# Editing a helical minibinder against a Polyangium STAS/SEC14 protein

The starting design is a 73-residue minibinder that lays its first and third helices against a mostly helical site on its target, a STAS/SEC14 domain-containing protein from Polyangium.

Target sequence: MHPFDTPTPSWEVGRTSVRLERPDLVHLVIHGPNKAEYIAEVQKLLFEIGDLSGPYDLLVGLGELGSFEVTARRAWTRAERPYPFRRAFVYQASFAIRTLVLTTHRAGRFIAPAAFRWDVDFFPTEAAARARLESLHGSVVRPTA

Starting binder: MPVSEEELADDFQDEADRLFDKFEDALGDDGGNLDEYNYDEDDQRAQQRFLEELERRLERLERRYLRRRRRRR

This is the structural model for those sequences.
């Protein structure tokens, strides 16, 4: 089964839902604790999607995130390949989680700079994140955070 | 990758985690329930200062490793 055999290919990896909404948009939602074993399997899937479809935008829902453990953060920063992301659009991250994501991304830029060339933006809702995605074709840049 | 590179990566992550724990503790000491989806410009400036301090610490750690690799005492 390849990603384009269904109208909206989707996978469940541990507590993470992954959906390929279009060739250049992957939607990732984390429900519960973010453990290292789940991150490794999610990473593999994200790379495989990139191998099939090319670089994409990553839409990330963190409203149901439980914990983001040290070992998971280490797994994320220790990527063996460049992530195939153009941009990451994160919605519903609490202030503490947003700071933790930024901390992890910044550490990743020291550890594996080629893997962390993409930027992360934060939004209060999925609708706001999607509006930003749509606006990229309109060339409107607005301060966010 | 070489074992020393893995040790450096581990040390970077450990330093980042330790500094974040201090930042998170400071937020709790302010007694606020942070609105999970709303925060103000003061919070954003505090976050920016935290990220800048993190970068300085990671740079110092990197320089320490480079010195040890060039010289032995």
């Amino acid at each position: 089964m390849h990603p384009f055999d269904t109208p909206t290919p989707s996978w469940e990896v541990g507590r993470t839902s992954v959906r390929l909404e279009r060739p250049d948009l992957v939607h990732l939602v984390i429900h519960g604790p973010n453990k290292a074993e789940y991150i490794a399997e999610v990473q593999k899937l994200l790379f495989e999607i990139g191998d099939l479809s090319g670089p994409y935008d990553l839409l990330v829902g963190l409203g149901e995130l439980g914990s983001f453990e040290v070992t998971a953060r280490r797994a994320w920063t220790r990527a063996e390949r460049p992530y195939p992301f153009r941009r990451a659009f994160v919605y519903q991250a609490s202030f503490a989680i947003r700071t933790l994501v930024l901390t992890t991304h910044r550490a990743g830029r020291f550890i594996a700079p080629a893997a962390f060339r993409w930027d992360v933006d934060f939004f209060p809702t999925e609708a706001a994140a999607r509006a930003r995605l749509e606006s990229l074709h309109g060339s409107v840049v607005r301060p966010t955070a | 990758m070489p074992v020393s590179e893995e040790e450096l990566a581990d040390d970077f992550q450990d330093e980042a985690d330790r500094l974040f724990d201090k930042f998170e503790d400071a937020l709790g000491d302010d007694g606020g329930n942070l609105d999970e989806y709303n925060y103000d410009e003061d919070d954003q400036r505090a976050q920016q200062r935290f990220l800048e301090e993190l970068e300085r610490r990671l740079e110092r750690l990197e320089r320490r490793y480079l010195r040890r690799r060039r010289r032995r005492r």

On helix 1, the binder's D10, D14 and D17 form salt bridges with the target's R78, R74 and R73. The binder's F23, L27, D43 and Q47 gather around target F95, while its F12, E55, L58 and E59 meet target F110.

Nothing here is measured in a lab: the structures are predicted, and each effect is judged by how a model rates the interface. Each variant is made from, and compared with, the best design so far, called the template.

## The polar contacts

Problem: Binder Q13 lies against target R74 and hydrogen-bonds to target T77. What does Q13→Y do?

Solution: Predicted affinity falls, and the model cannot place the binder reliably. Tyrosine may be too bulky for a spot that suits a slim, flexible glutamine.

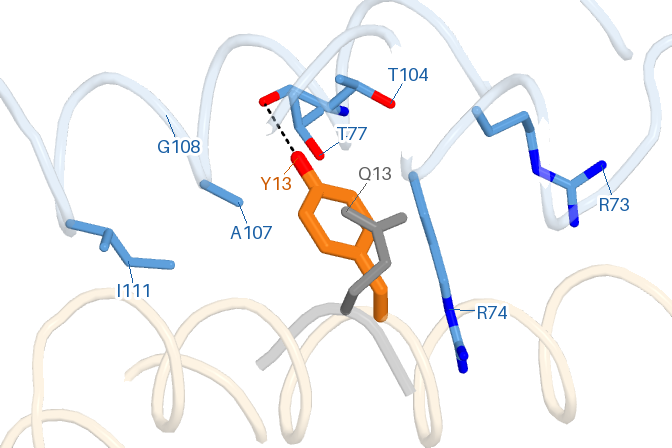
Q13→Y near target R73, R74 and T77, with the old side chain gray, the new one orange and target residues blue. Dashes in these pictures mark polar contacts in a single prediction; the discussion ignores those that don't recur across predictions.

Problem: Binder E55 forms a salt bridge with target R106 and touches F110. How does the shorter acid of E55→D fare?

Solution: It scores about level with the template, which stays. Its pose is uncertain, so the fate of the bridge is unknown.

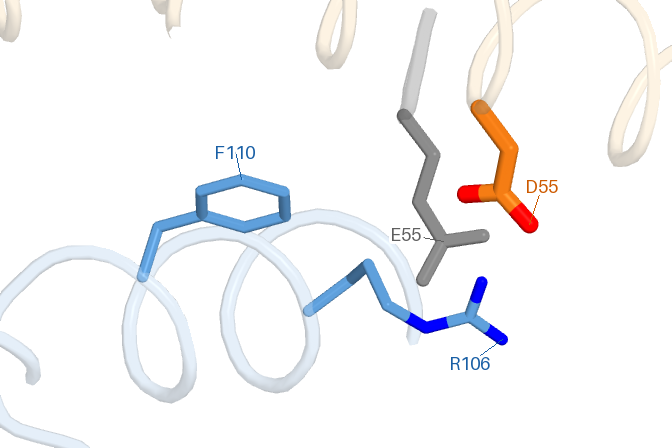
E55→D overlaid on the template's pose, beside target R106 and F110.

## Around target F95 and the rim

Problem: Binder D43, on helix 3, rests against target F95. What follows from D43→M?

Solution: Predicted affinity rises sharply, and this variant becomes the template. M43 touches the same ring, so the likely gain is chemical: a nonpolar side chain suits an aromatic surface better than a charge that prefers water.

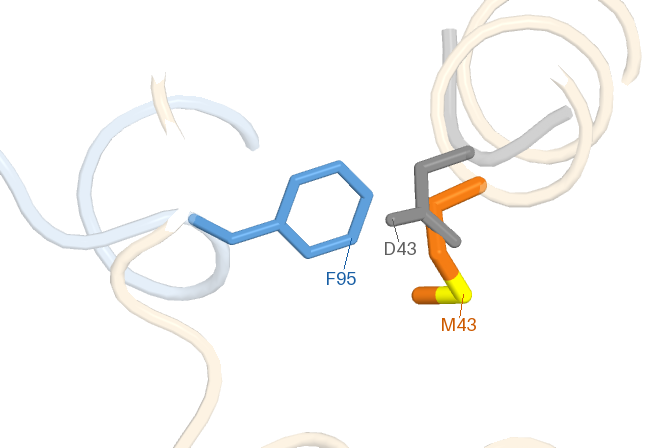
D43→M beside target F95.

Problem: Binder L8 has no consistent target contact, while binder L34 touches target F95. What about L8→Y/L34→V?

Solution: The variant is expected to be a stronger binder, and both edits carry forward. Y8 grazes target F110 and I111, and V34 brushes A93 and S94. Such light contacts explain little, and neither edit can be credited alone.

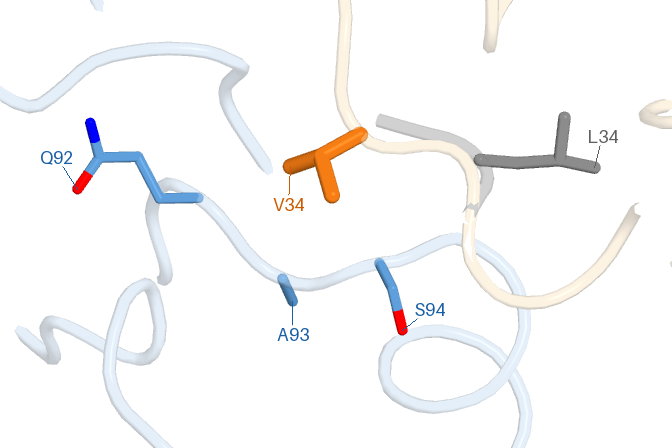
L34→V near target Q92, A93 and S94, with the old binder overlaid on the new pose.

## The central face and its surroundings

Problem: Binder F20 sits on target T99 and L100. What happens when F20→Y adds a hydroxyl?

Solution: Predicted affinity is much lower, with no dependable pose. The hydroxyl probably crowds the patch or is buried without a hydrogen-bond partner.

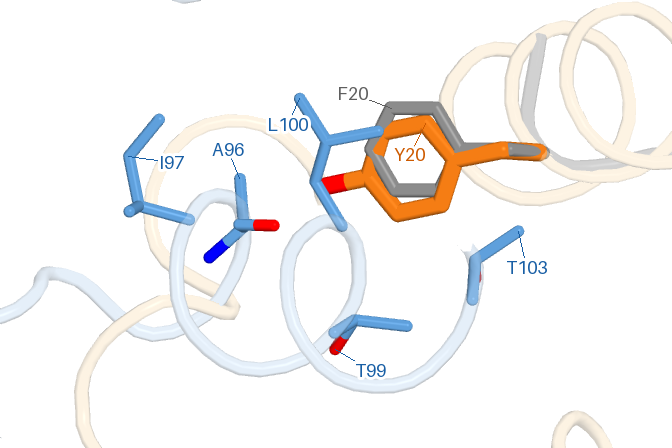
F20→Y overlaid on the template's pose, near target T99, L100 and T103.

Problem: Binder L58 leans on target F110. How does L58→T compare?

Solution: It scores far below the template, and its placement is unclear. Threonine is shorter, more polar and less suited to helices, so it may both uncover the ring and weaken helix 3.

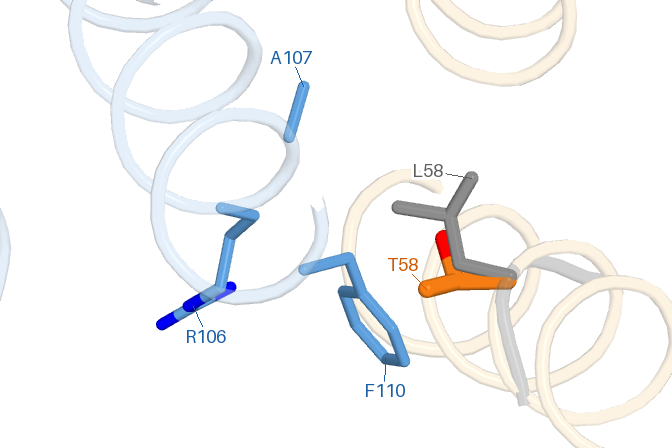
L58→T overlaid on the template's pose, near target R106, A107 and F110.

Problem: Binder N33, in a loop, only skims target S94. What is the effect of N33→A?

Solution: Predicted affinity falls steeply, and no reliable pose emerges. The faint contact does not explain this; perhaps asparagine supports the loop's shape.

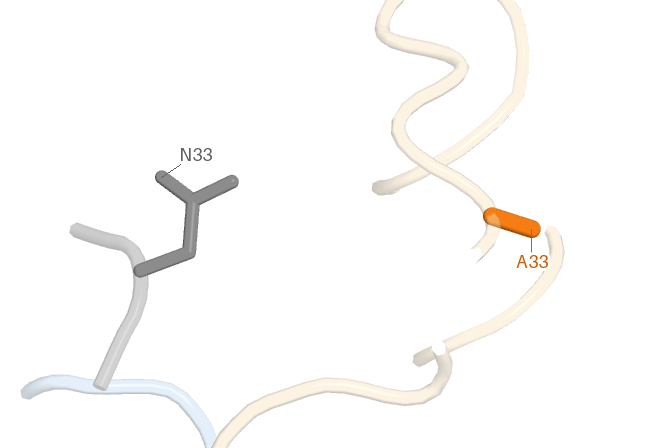
N33→A overlaid on the template's pose, with no target residue close enough to draw.

Problem: Binder D17 pairs with target R73, and binder E62 touches target F110. What does D17→I/E62→F bring?

Solution: This is expected to be a weaker binder. I17 meets target V70 and F62 stays on F110, while binder Q13 gains contact with target I111 and a hydrogen bond to the R74 backbone. Losing the salt bridge may outweigh these additions, though the edits are not separated.

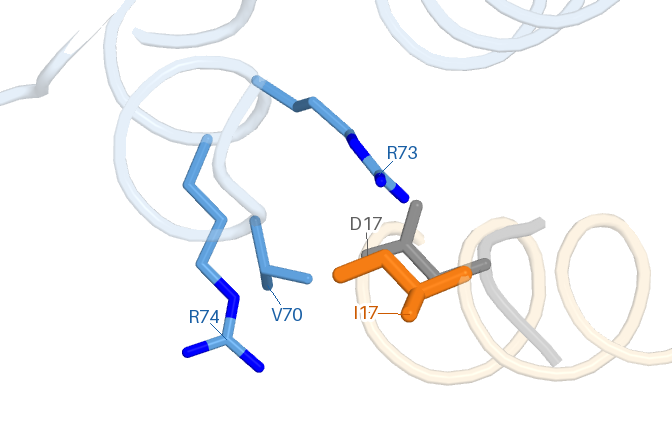
D17→I beside target V70, R73 and R74.

Problem: Binder L54 lies against target T103 and R106. Where does L54→S land?

Solution: It scores far below the template, without a trustworthy pose. Small, polar serine probably leaves a hollow where leucine fills the interface.

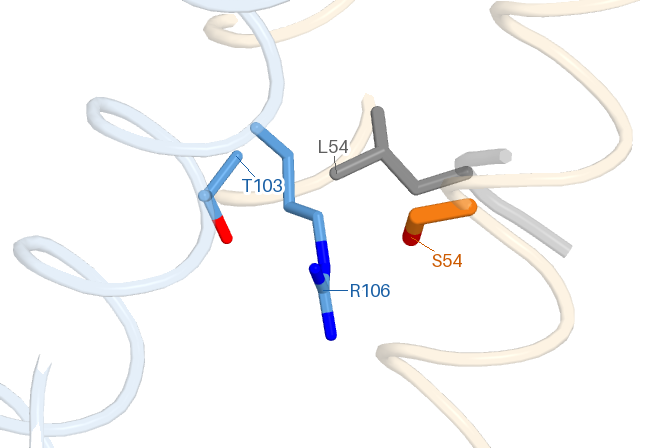
L54→S beside target T103 and R106.

## Along helix 1

Problem: Binder F12 contacts target F110 and I111. What happens with F12→I?

Solution: Predicted affinity is higher, making this the new template. I12 keeps both contacts and adds target A107, while binder Y8 gains a hydrogen bond to the backbone of target F110. The smaller nonpolar side chain may let the helix settle closer.

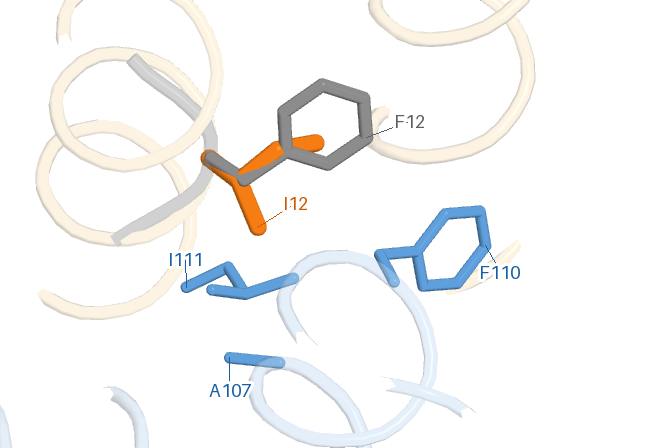
F12→I among target A107, F110 and I111.

Problem: Binder Q13 still touches target R74 and bonds to T77. How does Q13→Y behave on this template?

Solution: Predicted affinity falls a long way. Y13 keeps both contacts and reaches target I111, and binder D17 picks up target V70, but binder Y8 loses its backbone hydrogen bond. The bulky ring may nudge the helix out of position.

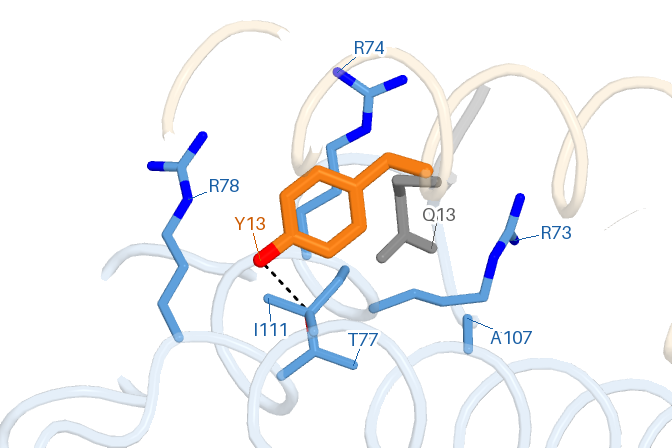
Q13→Y near target R74, T77 and I111.

Problem: Binder F20 remains on target T99 and L100. What does F20→Y do now?

Solution: Again the variant is expected to be a much weaker binder, with no settled pose. The repeat suggests that the patch itself disfavors the hydroxyl.

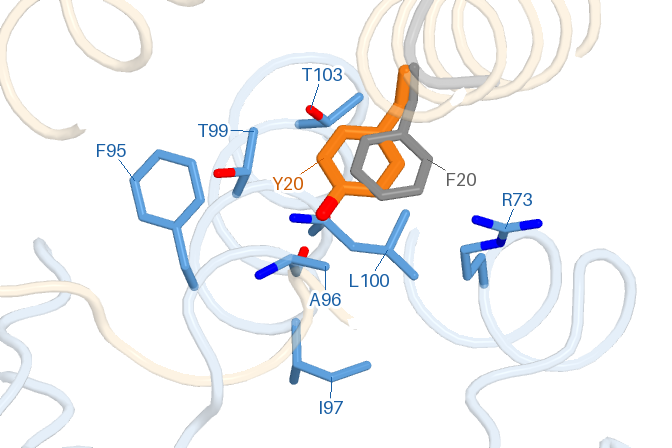
F20→Y overlaid on the template's pose, near target A96, T99 and L100.

Problem: Binder E5 makes no lasting contact with the target. What comes of E5→F?

Solution: Predicted affinity is far lower, and the binder's position is uncertain. Contacts offer no explanation, although an acid here may stabilize the start of the helix or complement the arginine-rich site.

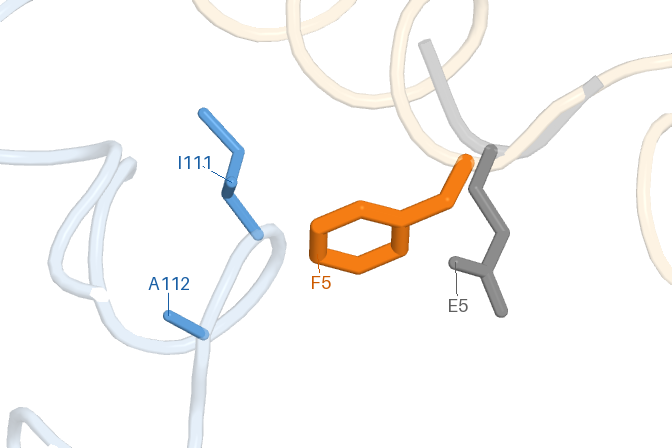
E5→F overlaid on the template's pose, near target I111 and A112.

Problem: Binder F23 nestles against target F95 and T99. How does F23→Y fare?

Solution: It scores far below the template. The pose shifts, and Y23 has no steady partner. Binder A9 and A16 reach target A107 and T103, and binder Q13 trades target R74 for a hydrogen bond to R73. Meanwhile binder Y8 loses its backbone bond and I12 leaves target I111. The added hydroxyl plausibly cannot fit where the plain ring does.

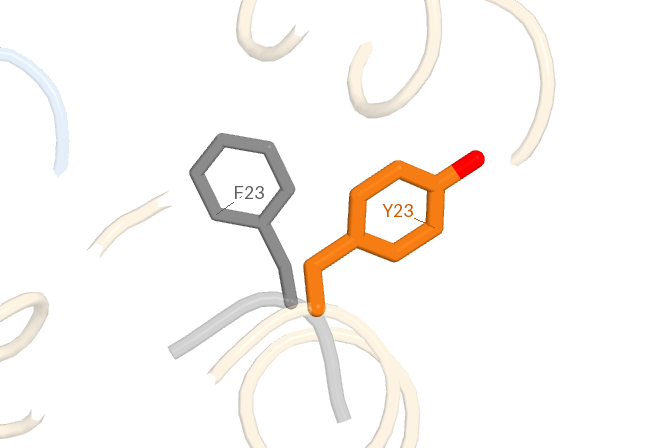
F23→Y with the old binder overlaid on the new pose and no target residue close enough to draw.

Problem: Binder Q13 meets target R74 and T77, and binder F20 covers target T99 and L100. What does Q13→Y/F20→Y give?

Solution: Predicted affinity falls heavily, leaving no credible pose. Each edit is costly alone, and neither appears to compensate for the other.

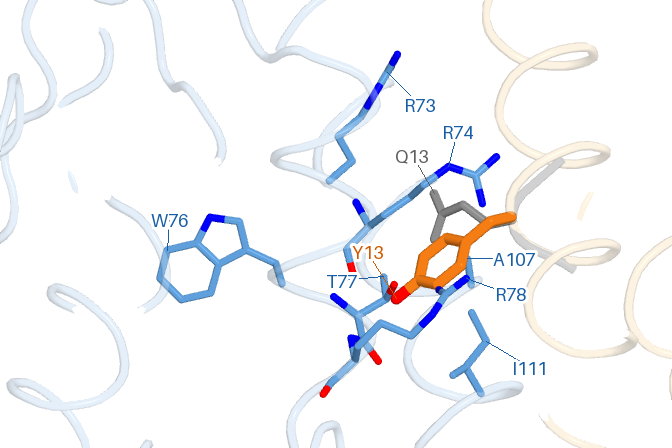
Q13→Y from this pair, overlaid on the template's pose near target R74, T77 and R78.

## Across to helix 3

Problem: Binder Q13 bonds to target T77, while binder E55 bridges to target R106 and touches F110. What about Q13→Y/E55→D?

Solution: The pair scores far below the template and cannot be placed with confidence. The single edits point to tyrosine as the likelier cause, although E55→D is tested alone only on the starting design.

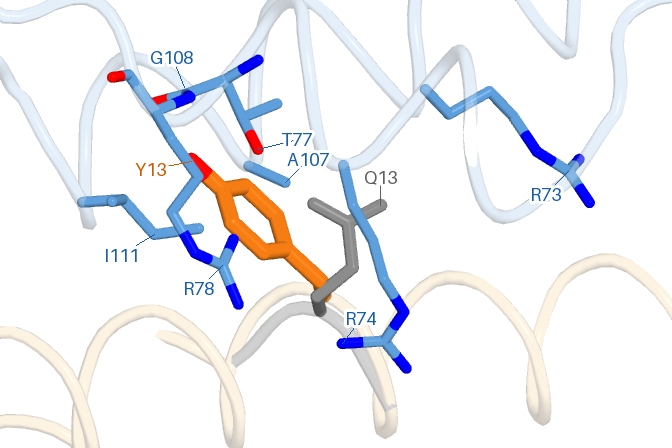
Q13→Y from this pair, overlaid on the template's pose near target R74, T77 and I111.

Problem: Binder Q47 touches target F95 and T99, hydrogen-bonding to the latter. What does Q47→E change?

Solution: Predicted affinity is much lower, and the pose is unresolved. Glutamate has a similar shape but lacks the amide's hydrogen-bond donor, and burying its charge beside F95 is probably costly.

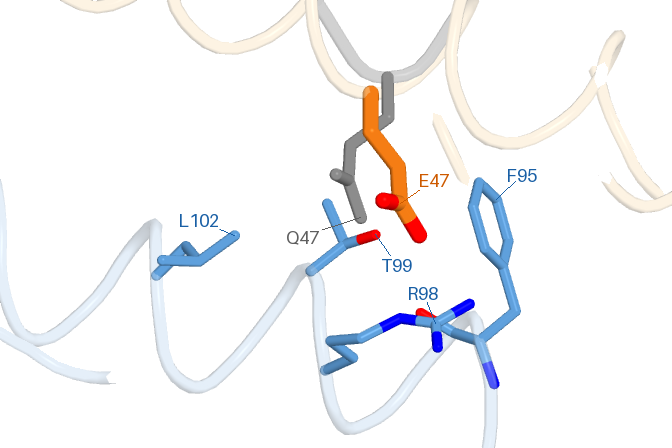
Q47→E overlaid on the template's pose, near target F95, R98 and T99.

Problem: Binder E62 rests on target F110. How does E62→Y compare?

Solution: Predicted affinity is essentially unchanged, so the template stays. Y62 also touches F110, suggesting that this position accepts a ring but gains little from one.

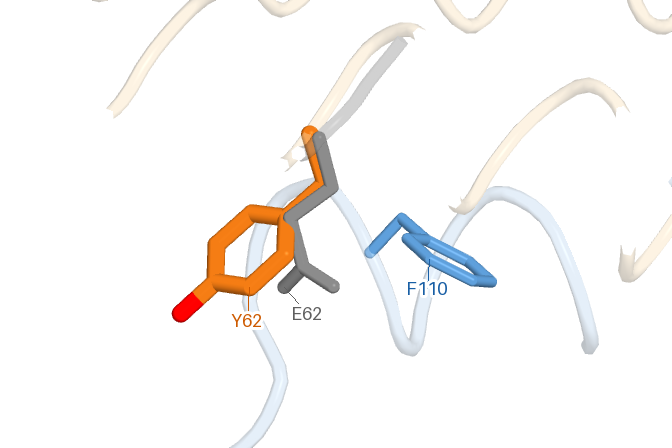
E62→Y beside target F110.

## What this target wants

The best design carries L8→Y/F12→I/L34→V/D43→M. Its interface is confidently modelled, and its predicted affinity is far higher than that of the starting design.

Final binder: MPVSEEEYADDIQDEADRLFDKFEDALGDDGGNVDEYNYDEDMQRAQQRFLEELERRLERLERRYLRRRRRRR

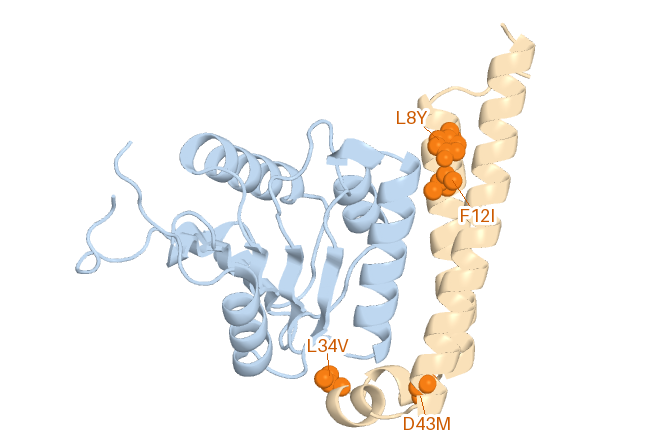
The final complex, with the target pale blue, the binder pale orange and side chains that differ from the start as orange spheres.

The predictions favor nonpolar cover for the target's F95, T99 and L100: methionine at binder position 43 and phenylalanine at 20 and 23. Along target T103, A107, F110 and I111, they favor leucine at binder positions 54 and 58 and isoleucine at 12. Binder Y8 and V34 are favored as a pair, and in the final model Y8 bonds to the backbone of target F110.

Among polar contacts, the predictions favor glutamine at binder positions 13 and 47, bonded to target T77 and T99. The best design also keeps acids at 10, 14, 17 and 55 opposite the target's arginines, though no variant removes just one of these charges without another edit.

In the binder, the predictions argue against tyrosine at 13, 20 or 23, negative charge at 43 or 47, and small polar residues at 54 or 58. They also favor keeping E5 and N33, where the edits tried sharply lower predicted affinity despite little or no contact with the target.